# An antibody Fv at the surface of futalosine hydrolase

The target is futalosine hydrolase: MGLLIVTAVAAEAEAVRKGLGPESPITVAAVGVGMAAAAAGTAKLLTLANGRYRAVISAGIGGGIGIPLGTTVLATRSVAADLGADSPDGFISLDELGFGSSTFSVDQRLLTSLREALPEAVVGDVLTVSTVTGTTARTAYVEGRYPNAVAEAMEGYGVACAAELADVGFAELRTISNTVGPRDRESWRIGEALAALTRAGQMLSTSLSS

The starting design pairs heavy (HC) and light (LC) variable domains: VH: QVQLQQSGPELVRPGASVKMSCKASGYTFTLIAMHWVKQRPGQALEWIGMINPLDGEATLNQKFRGKATLNVDKSSNTAYMQLSSLTSEDSAVYYCARLSEWRSYWGQGTTLTVSS VL: DIQMTQSPASLSASVGETVTITCRASENIVITLTWYQQKQGKSPQLLVYNAYNLAEGVPSRFSGSGSGTQFSLKINSLQPEDFGGYFCQHYHKNIRTFGGGTKLEVK

Structure prediction before any mutation:
Amino acid sequence: MGLLIVTAVAAEAEAVRKGLGPESPITVAAVGVGMAAAAAGTAKLLTLANGRYRAVISAGIGGGIGIPLGTTVLATRSVAADLGADSPDGFISLDELGFGSSTFSVDQRLLTSLREALPEAVVGDVLTVSTVTGTTARTAYVEGRYPNAVAEAMEGYGVACAAELADVGFAELRTISNTVGPRDRESWRIGEALAALTRAGQMLSTSLSS
Amino acid sequence: QVQLQQSGPELVRPGASVKMSCKASGYTFTLIAMHWVKQRPGQALEWIGMINPLDGEATLNQKFRGKATLNVDKSSNTAYMQLSSLTSEDSAVYYCARLSEWRSYWGQGTTLTVSS
Amino acid sequence: DIQMTQSPASLSASVGETVTITCRASENIVITLTWYQQKQGKSPQLLVYNAYNLAEGVPSRFSGSGSGTQFSLKINSLQPEDFGGYFCQHYHKNIRTFGGGTKLEVK
């Protein structure tokens, strides 16, 4: 099966490639930070491949919501948590505006395969934001509004949009580098999250190539 | 303090048309889609469609295409639904509603009776 | 087109009993399932969203469970105010699909 893994930055792509190994048939590419870059870069790759890929995974590090640092997360849905309108009555999501959906469910066959490869992964919604949550007030809002969310990142919904456009399967994988909330740089474990991303790549190379 | 106030009961004859209203207050009307739902006596809820008040674009359940027409008047914060070519099958309570993933607000319902 | 099949259509129970209502989707809908309560003569009220989460003000005796195609609403220790109608709903890109409903009546 043709599988594309996209990341935001080169360091994440390198971590995934290291885990997959040099003989893996899985393509890994860095497509940029945020929904816009991720959507555009992924759509370009899928279009130029002319049907070579049957699935795309958005992979990278992210912030955890109620789960330990270093945890591997598999999304049930990618949720565009700040895509909508500000108003005197508070934030209004894209679905409330009536312009479609701010959520994208992952491909269920792909999720099943990923769970078999990564049996210790936490499964839950992953939020996609263009402004990372960094205050006590925003954290409380996010936790109350999205009680199924286990992680926050910046690309998943954008990759999902590209996948939908190309009619390919979508999934999202994150490894946790920090806790969502007020900035606490001393608790950030980027290196551990990248190592966890490499380990995920190793598990995927073993399981998905069989 | 969100309120959806619907127009009163309607008694109409078969073949006629009816227009019912839903006046919104307590929020910015143009920013939130309005849904319409049908419920026949003792029966399930049935989604009719929704309208985006900003641009007036409606999405209808295929079952109600040709039956229901949705409109808004932004100046009065009011959504409207017109039902045409009425039959006894159209006798029901009709609700307007704001629906989202985690919240809902419903009007009190408008009872439509279609009888000869 | 996704269809929602709700069972049972009616259920008789006494105050203090525990009841379970089920909803089956014709396709995998992950967790995009909502439960409404509707008391006789009243508008529907949101009860549970995303399969598990209680809406504001909903008592903890209500719980939702399930994912994929099978979902349940459980009511522990029924109270007199719990009798009425219950509906599941799936949503997709603003489109709503309701189950057939369950009438919960006092025995």

Residues are numbered sequentially along each chain. All structures and effects come from comparing computed models, not from measurement.

The HC loops meet the target between Asp89 and Gly98, and HC Glu101 forms salt bridges with target Arg77 and Arg145. The LC covers target Ser105, Gln108, Pro147 and Asn148. Each variant is compared with the parent sequence, the best design up to that point.

## The first and third LC loops and their HC partners

The first variant has isoleucine in place of HC Glu57, which has no steady contact, and methionine in place of LC Asn94, which hydrogen-bonds to the backbone of target Asp95 and Gly100. The predicted consequence is essentially unchanged binding, and the parent stays. Ile57 is also uninvolved, while Met94 trades the hydrogen bonds for nonpolar contact with target Gly98.

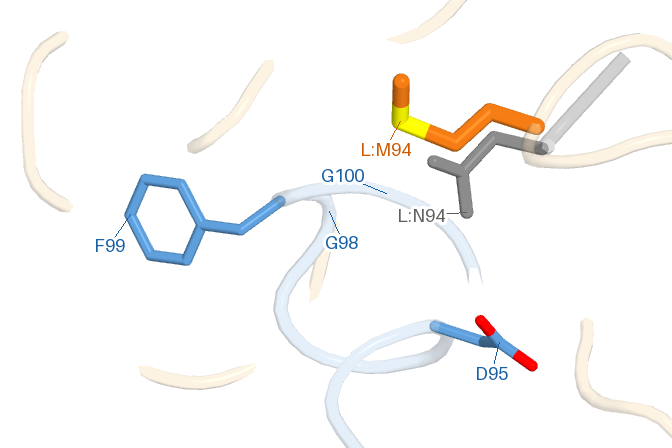
Methionine in place of LC Asn94 near target Asp95 and Gly98 to Gly100, with old side chains gray, new ones orange and target residues blue. Each close-up shows one of several predicted models, with close polar atoms joined by dashes; a bond that most other predictions lack is treated as absent in the text.

Next, valine replaces HC Ile32, which rests against target Ile92, and asparagine replaces LC Thr32, which grazes target Arg77. This variant is predicted to be the stronger binder and becomes the parent. Val32 keeps the Ile92 contact, and Asn32 hydrogen-bonds to target Arg77 and Ser105, although LC Asn94 loses its bonds to the target backbone. The amide's longer reach plausibly explains the gain, but neither substitution is isolated.

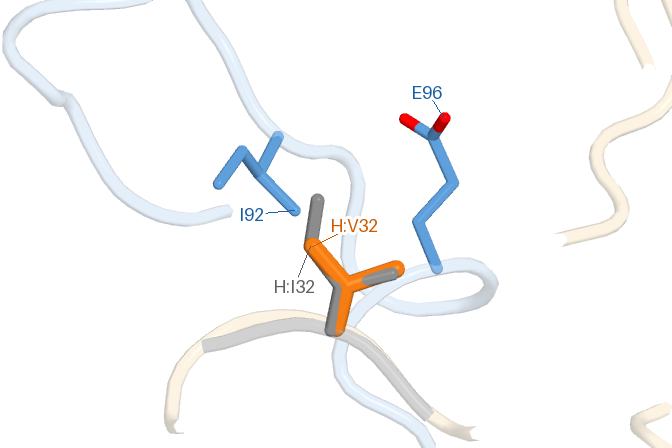
Valine in place of HC Ile32, with target Ile92 and Glu96.

Isoleucine then replaces LC Asn28, which lies against target Gln108, and histidine replaces the hydrogen-bonding LC Asn32. The modelled comparison comes out worse. Both new residues only skim the target, and LC Asn50 loses its bond to target Asn148. The rigid imidazole may be unable to reproduce the amide's bonding geometry.

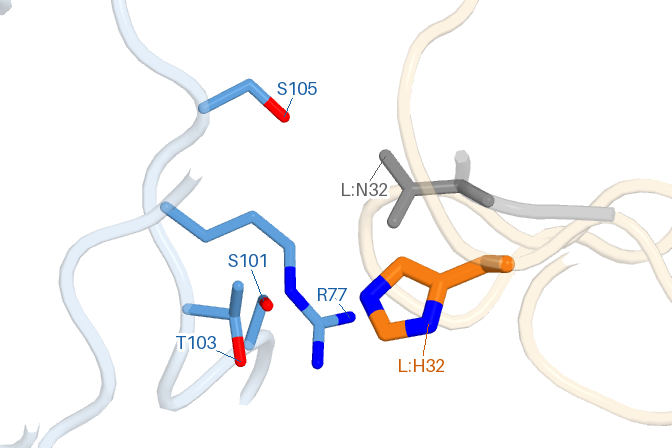
Histidine in place of LC Asn32, with target Arg77, Ser101, Thr103 and Ser105.

## The target's Leu97 to Gly100 segment and Arg77 face

HC Asn52 hydrogen-bonds to the backbone of target Leu97 and touches Phe99, while LC Asn94 now just brushes target Gly98 and Gly100. Given glutamine and isoleucine, respectively, the Fv is expected to bind far worse. No reliable pose emerges. Glutamine's extra methylene may carry its amide past the backbone partner.

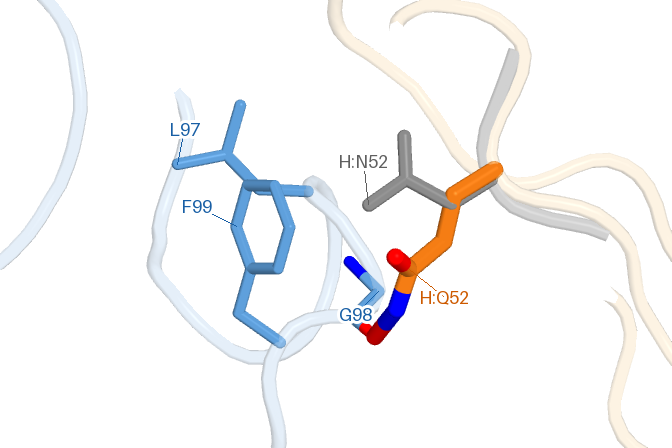
Glutamine in place of HC Asn52, with target Leu97, Gly98 and Phe99.

Tyrosines replace LC Val30, which contacts target Ser105 and Gln108, and LC Asn50, which hydrogen-bonds to target Arg77 and Asn148. The predicted result is greatly weakened binding. The Fv's position is uncertain, perhaps because the rings crowd a surface fitted to small side chains.

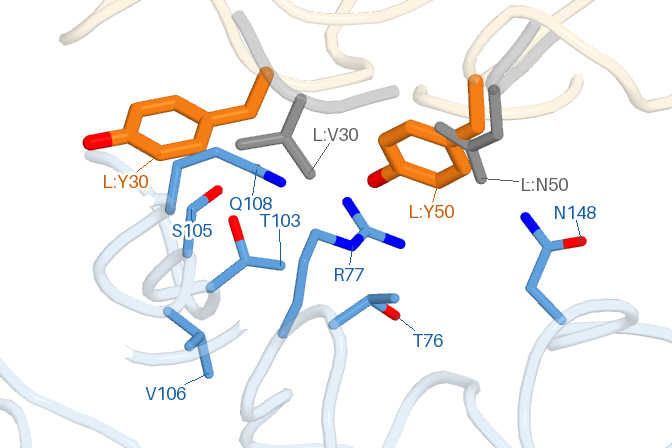
Tyrosines in place of LC Val30 and Asn50, with target residues including Arg77, Ser105, Gln108 and Asn148.

Another variant has histidine in place of LC Asn32, the partner of target Arg77 and Ser105, and threonine in place of the lightly engaged LC Asn94. It is expected to be a much weaker binder than the parent and has no dependable pose. Histidine 32 is shared with an earlier variant that also fared worse, which implicates it without excluding a role for threonine.

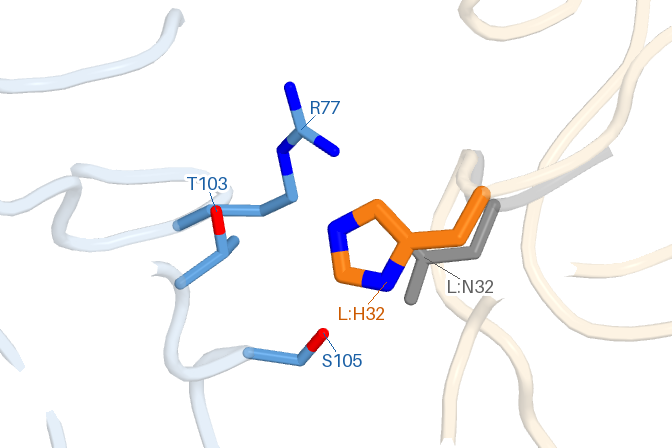
Histidine in place of LC Asn32, laid onto the earlier design's pose, with target Arg77, Thr103 and Ser105.

Arginine replaces HC Glu101, which pairs with target Arg77 and Arg145, and histidine replaces LC Tyr49, a framework residue lying against target Pro147. The computed outcome is far worse, with no trustworthy placement. A positive charge between the target's arginines would be repelled, making the charge reversal the likelier cause.

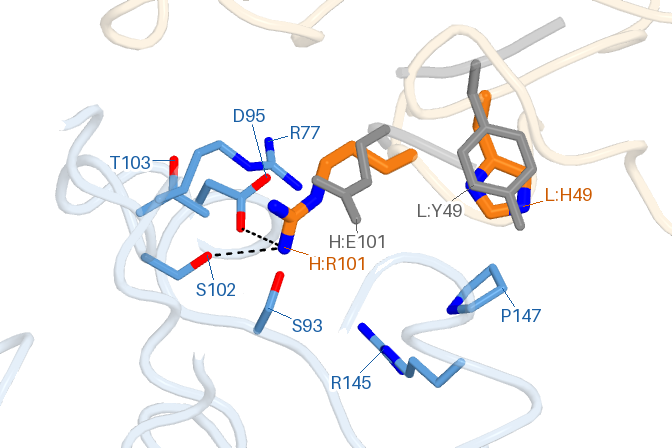
Arginine in place of HC Glu101 and histidine in place of LC Tyr49, with target residues including Arg77, Arg145 and Pro147.

## The second and third LC loops

LC Tyr52 has no steady contact, and LC Asn94 only brushes the target's glycines. With asparagine at 52 and methionine at 94, the Fv is predicted to bind better, and this variant becomes the parent. Asn52 hydrogen-bonds to target Asn148, and Met94 lies across target Gly98 and Gly100, whose lack of side chains leaves room for it. The first variant also carried Met94, without benefit, so the gain may come from Asn52 or from Asn94 no longer having bonds to lose.

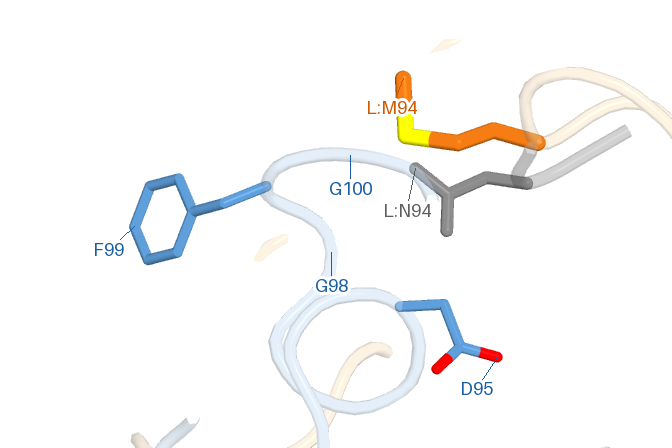
Methionine in place of LC Asn94, with target Asp95, Gly98, Phe99 and Gly100.

Histidine replaces HC Leu99, which grazes target Glu96, and asparagine replaces LC Tyr91, which grazes target Asp95, Gly100 and Ser101. The modelled consequence is much weaker binding, without a credible pose. Such slight contacts do not explain this; the original residues may instead support the loops.

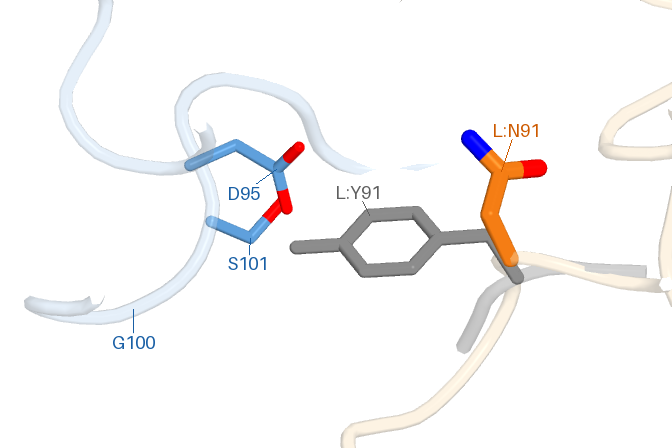
Asparagine in place of LC Tyr91, with target Asp95, Gly100 and Ser101.

Valine replaces LC Ile31, which rests on target Arg77 and Asn148, and glutamine replaces LC Asn50, which hydrogen-bonds to both. This variant is predicted to bind more weakly than its parent. Val31 loses steady contact, Gln50 keeps Arg77 but not Asn148, and LC Asn32 loses its Arg77 bond. Side-chain length appears to matter in this network.

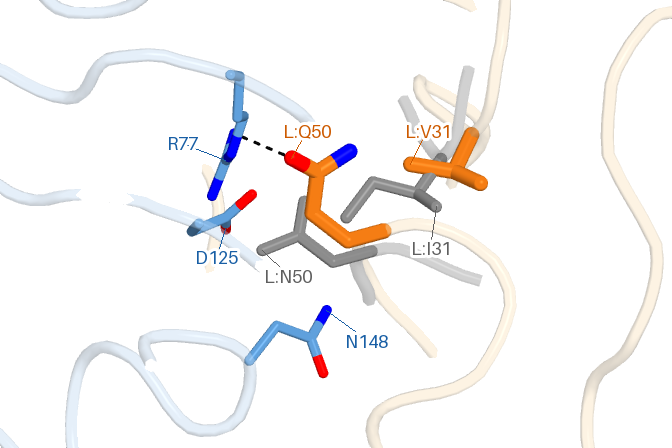
Glutamine in place of LC Asn50 and valine in place of LC Ile31, with target Arg77, Asp125 and Asn148.

## The HC loops and the rim of target Arg77

Aspartate replaces HC Glu101, the bridge between target Arg77 and Arg145, and lysine replaces HC Trp102, which lies against Arg145. The predicted comparison is far worse. Asp101 reaches only Arg145, Lys102 bonds to the backbone of target Gly144, and LC Lys93 loses its salt bridge with target Glu164. Negative charge without glutamate's reach may be insufficient, and lysine lacks tryptophan's flat face.

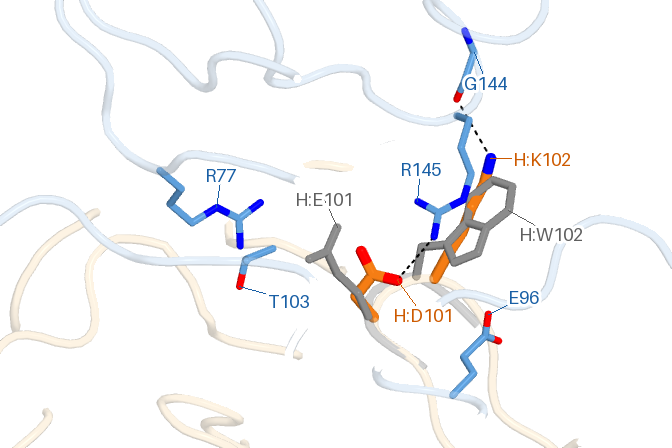
Aspartate and lysine in place of HC Glu101 and Trp102, with target residues including Arg77, Gly144 and Arg145.

HC Asp55 skims target Phe99, and LC Asn32 bonds to target Arg77 and Ser105. Given threonine and aspartate, respectively, the Fv is expected to bind worse. Thr55 settles against Phe99, and Asp32 forms a salt bridge with Arg77 while keeping Ser105. However, the bond from LC Asn50 to Arg77 and the salt bridge from LC Lys93 to target Glu164 disappear, possibly outweighing those gains.

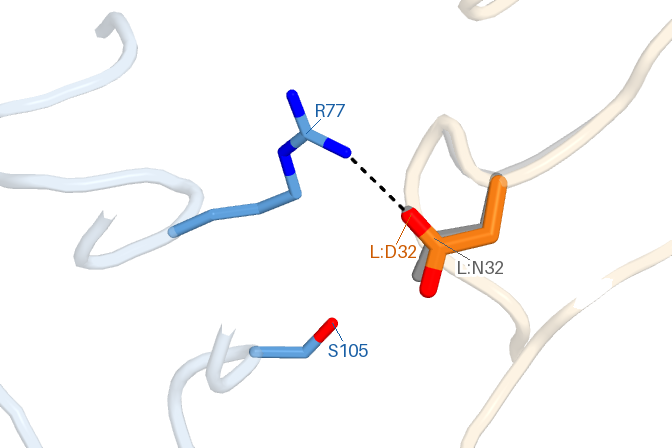
Aspartate in place of LC Asn32, with target Arg77 and Ser105.

Valine replaces HC Tyr27 and phenylalanine replaces HC Leu99, residues that lightly touch target Asp89 and Glu96, respectively. The predicted effect is weakened binding. Val27 has no steady contact, and Phe99 still only grazes Glu96. These small contact changes leave the result unexplained.

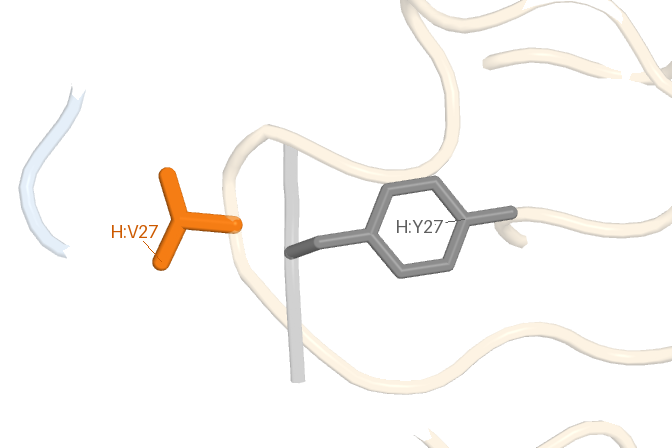
Valine in place of HC Tyr27, with the old binder laid onto the new pose and no target residue near enough to draw.

Asparagine replaces HC Met50, which covers target Gly98, and glutamate replaces LC Asn50, the partner of target Arg77 and Asn148. This variant is computed to be a weaker binder than the parent. HC Asn50 makes no steady contact. LC Glu50 forms a salt bridge with Arg77 and keeps Asn148, but sits near target Asp125, while HC Glu101 approaches target Asp95. These like charges may offset the new pairing.

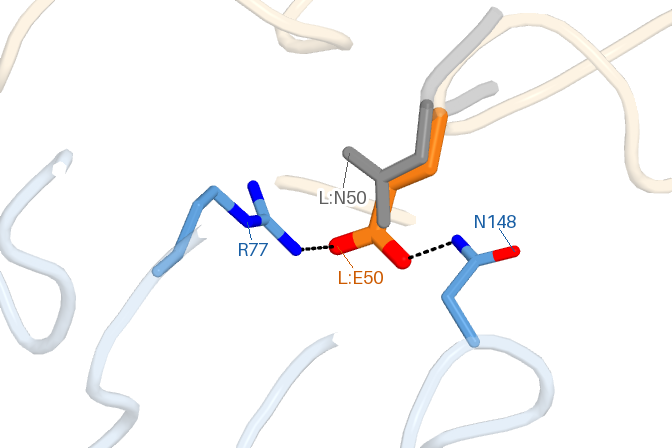
Glutamate in place of LC Asn50, with target Arg77 and Asn148.

Methionine replaces HC Asn52, which bonds to the backbone of target Leu97, and glutamate replaces HC Trp102, which lies against target Arg145. The modelled outcome is far worse, and the pose is unresolved. Both replacements tried for HC Asn52 are longer, and both tried for Trp102 lack a ring, suggesting that shape matters at each position.

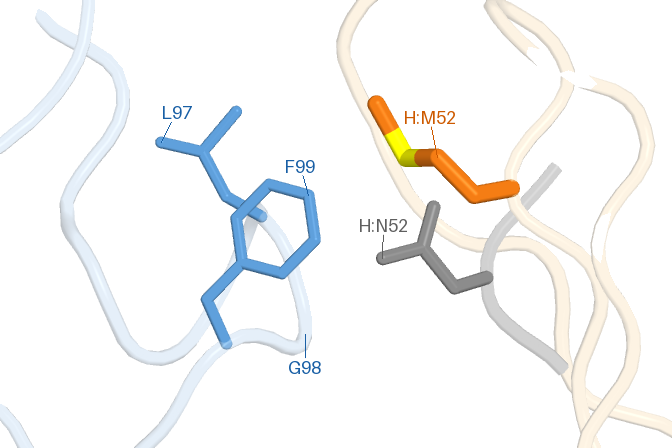
Methionine in place of HC Asn52, with target Leu97, Gly98 and Phe99.

## The resulting interface

The best design carries HC Val32 and LC Asn32, Asn52 and Met94. It is predicted to bind far better than the start, with moderate confidence in the interface.

Its sequence is: VH: QVQLQQSGPELVRPGASVKMSCKASGYTFTLVAMHWVKQRPGQALEWIGMINPLDGEATLNQKFRGKATLNVDKSSNTAYMQLSSLTSEDSAVYYCARLSEWRSYWGQGTTLTVSS VL: DIQMTQSPASLSASVGETVTITCRASENIVINLTWYQQKQGKSPQLLVYNANNLAEGVPSRFSGSGSGTQFSLKINSLQPEDFGGYFCQHYHKMIRTFGGGTKLEVK

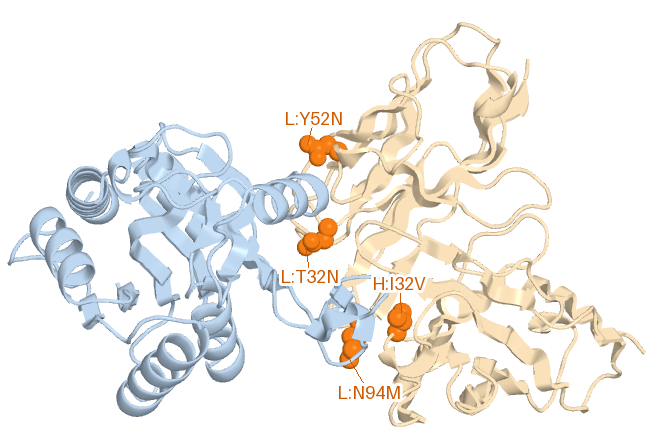
The final complex, with the target pale blue, the binder pale orange and side chains that differ from the start as orange spheres.

Because substitutions come in pairs, individual preferences remain inferences. The predictions favor glutamate at HC 101, reaching target Arg77 and Arg145, with tryptophan beside it at HC 102. They favor short, neutral amides at LC 32, 50 and 52 for target Arg77, Ser105 and Asn148, and at HC 52 for the target's Leu97 backbone. Nonpolar side chains suit HC 31 and 32 against target Ile92, LC 30 and 31 near target Gln108 and Arg77, and HC 50 and LC 94 over the target's glycine-containing loop. LC Lys93 pairs with target Glu164.

The predictions disfavor positive charge at HC 101, extra acids around target Arg77, rings at LC 30, 32 or 50, and longer replacements for the bonding asparagines. They also argue against changing HC Tyr27, HC Leu99 or LC Tyr91 merely because these residues touch the target so little.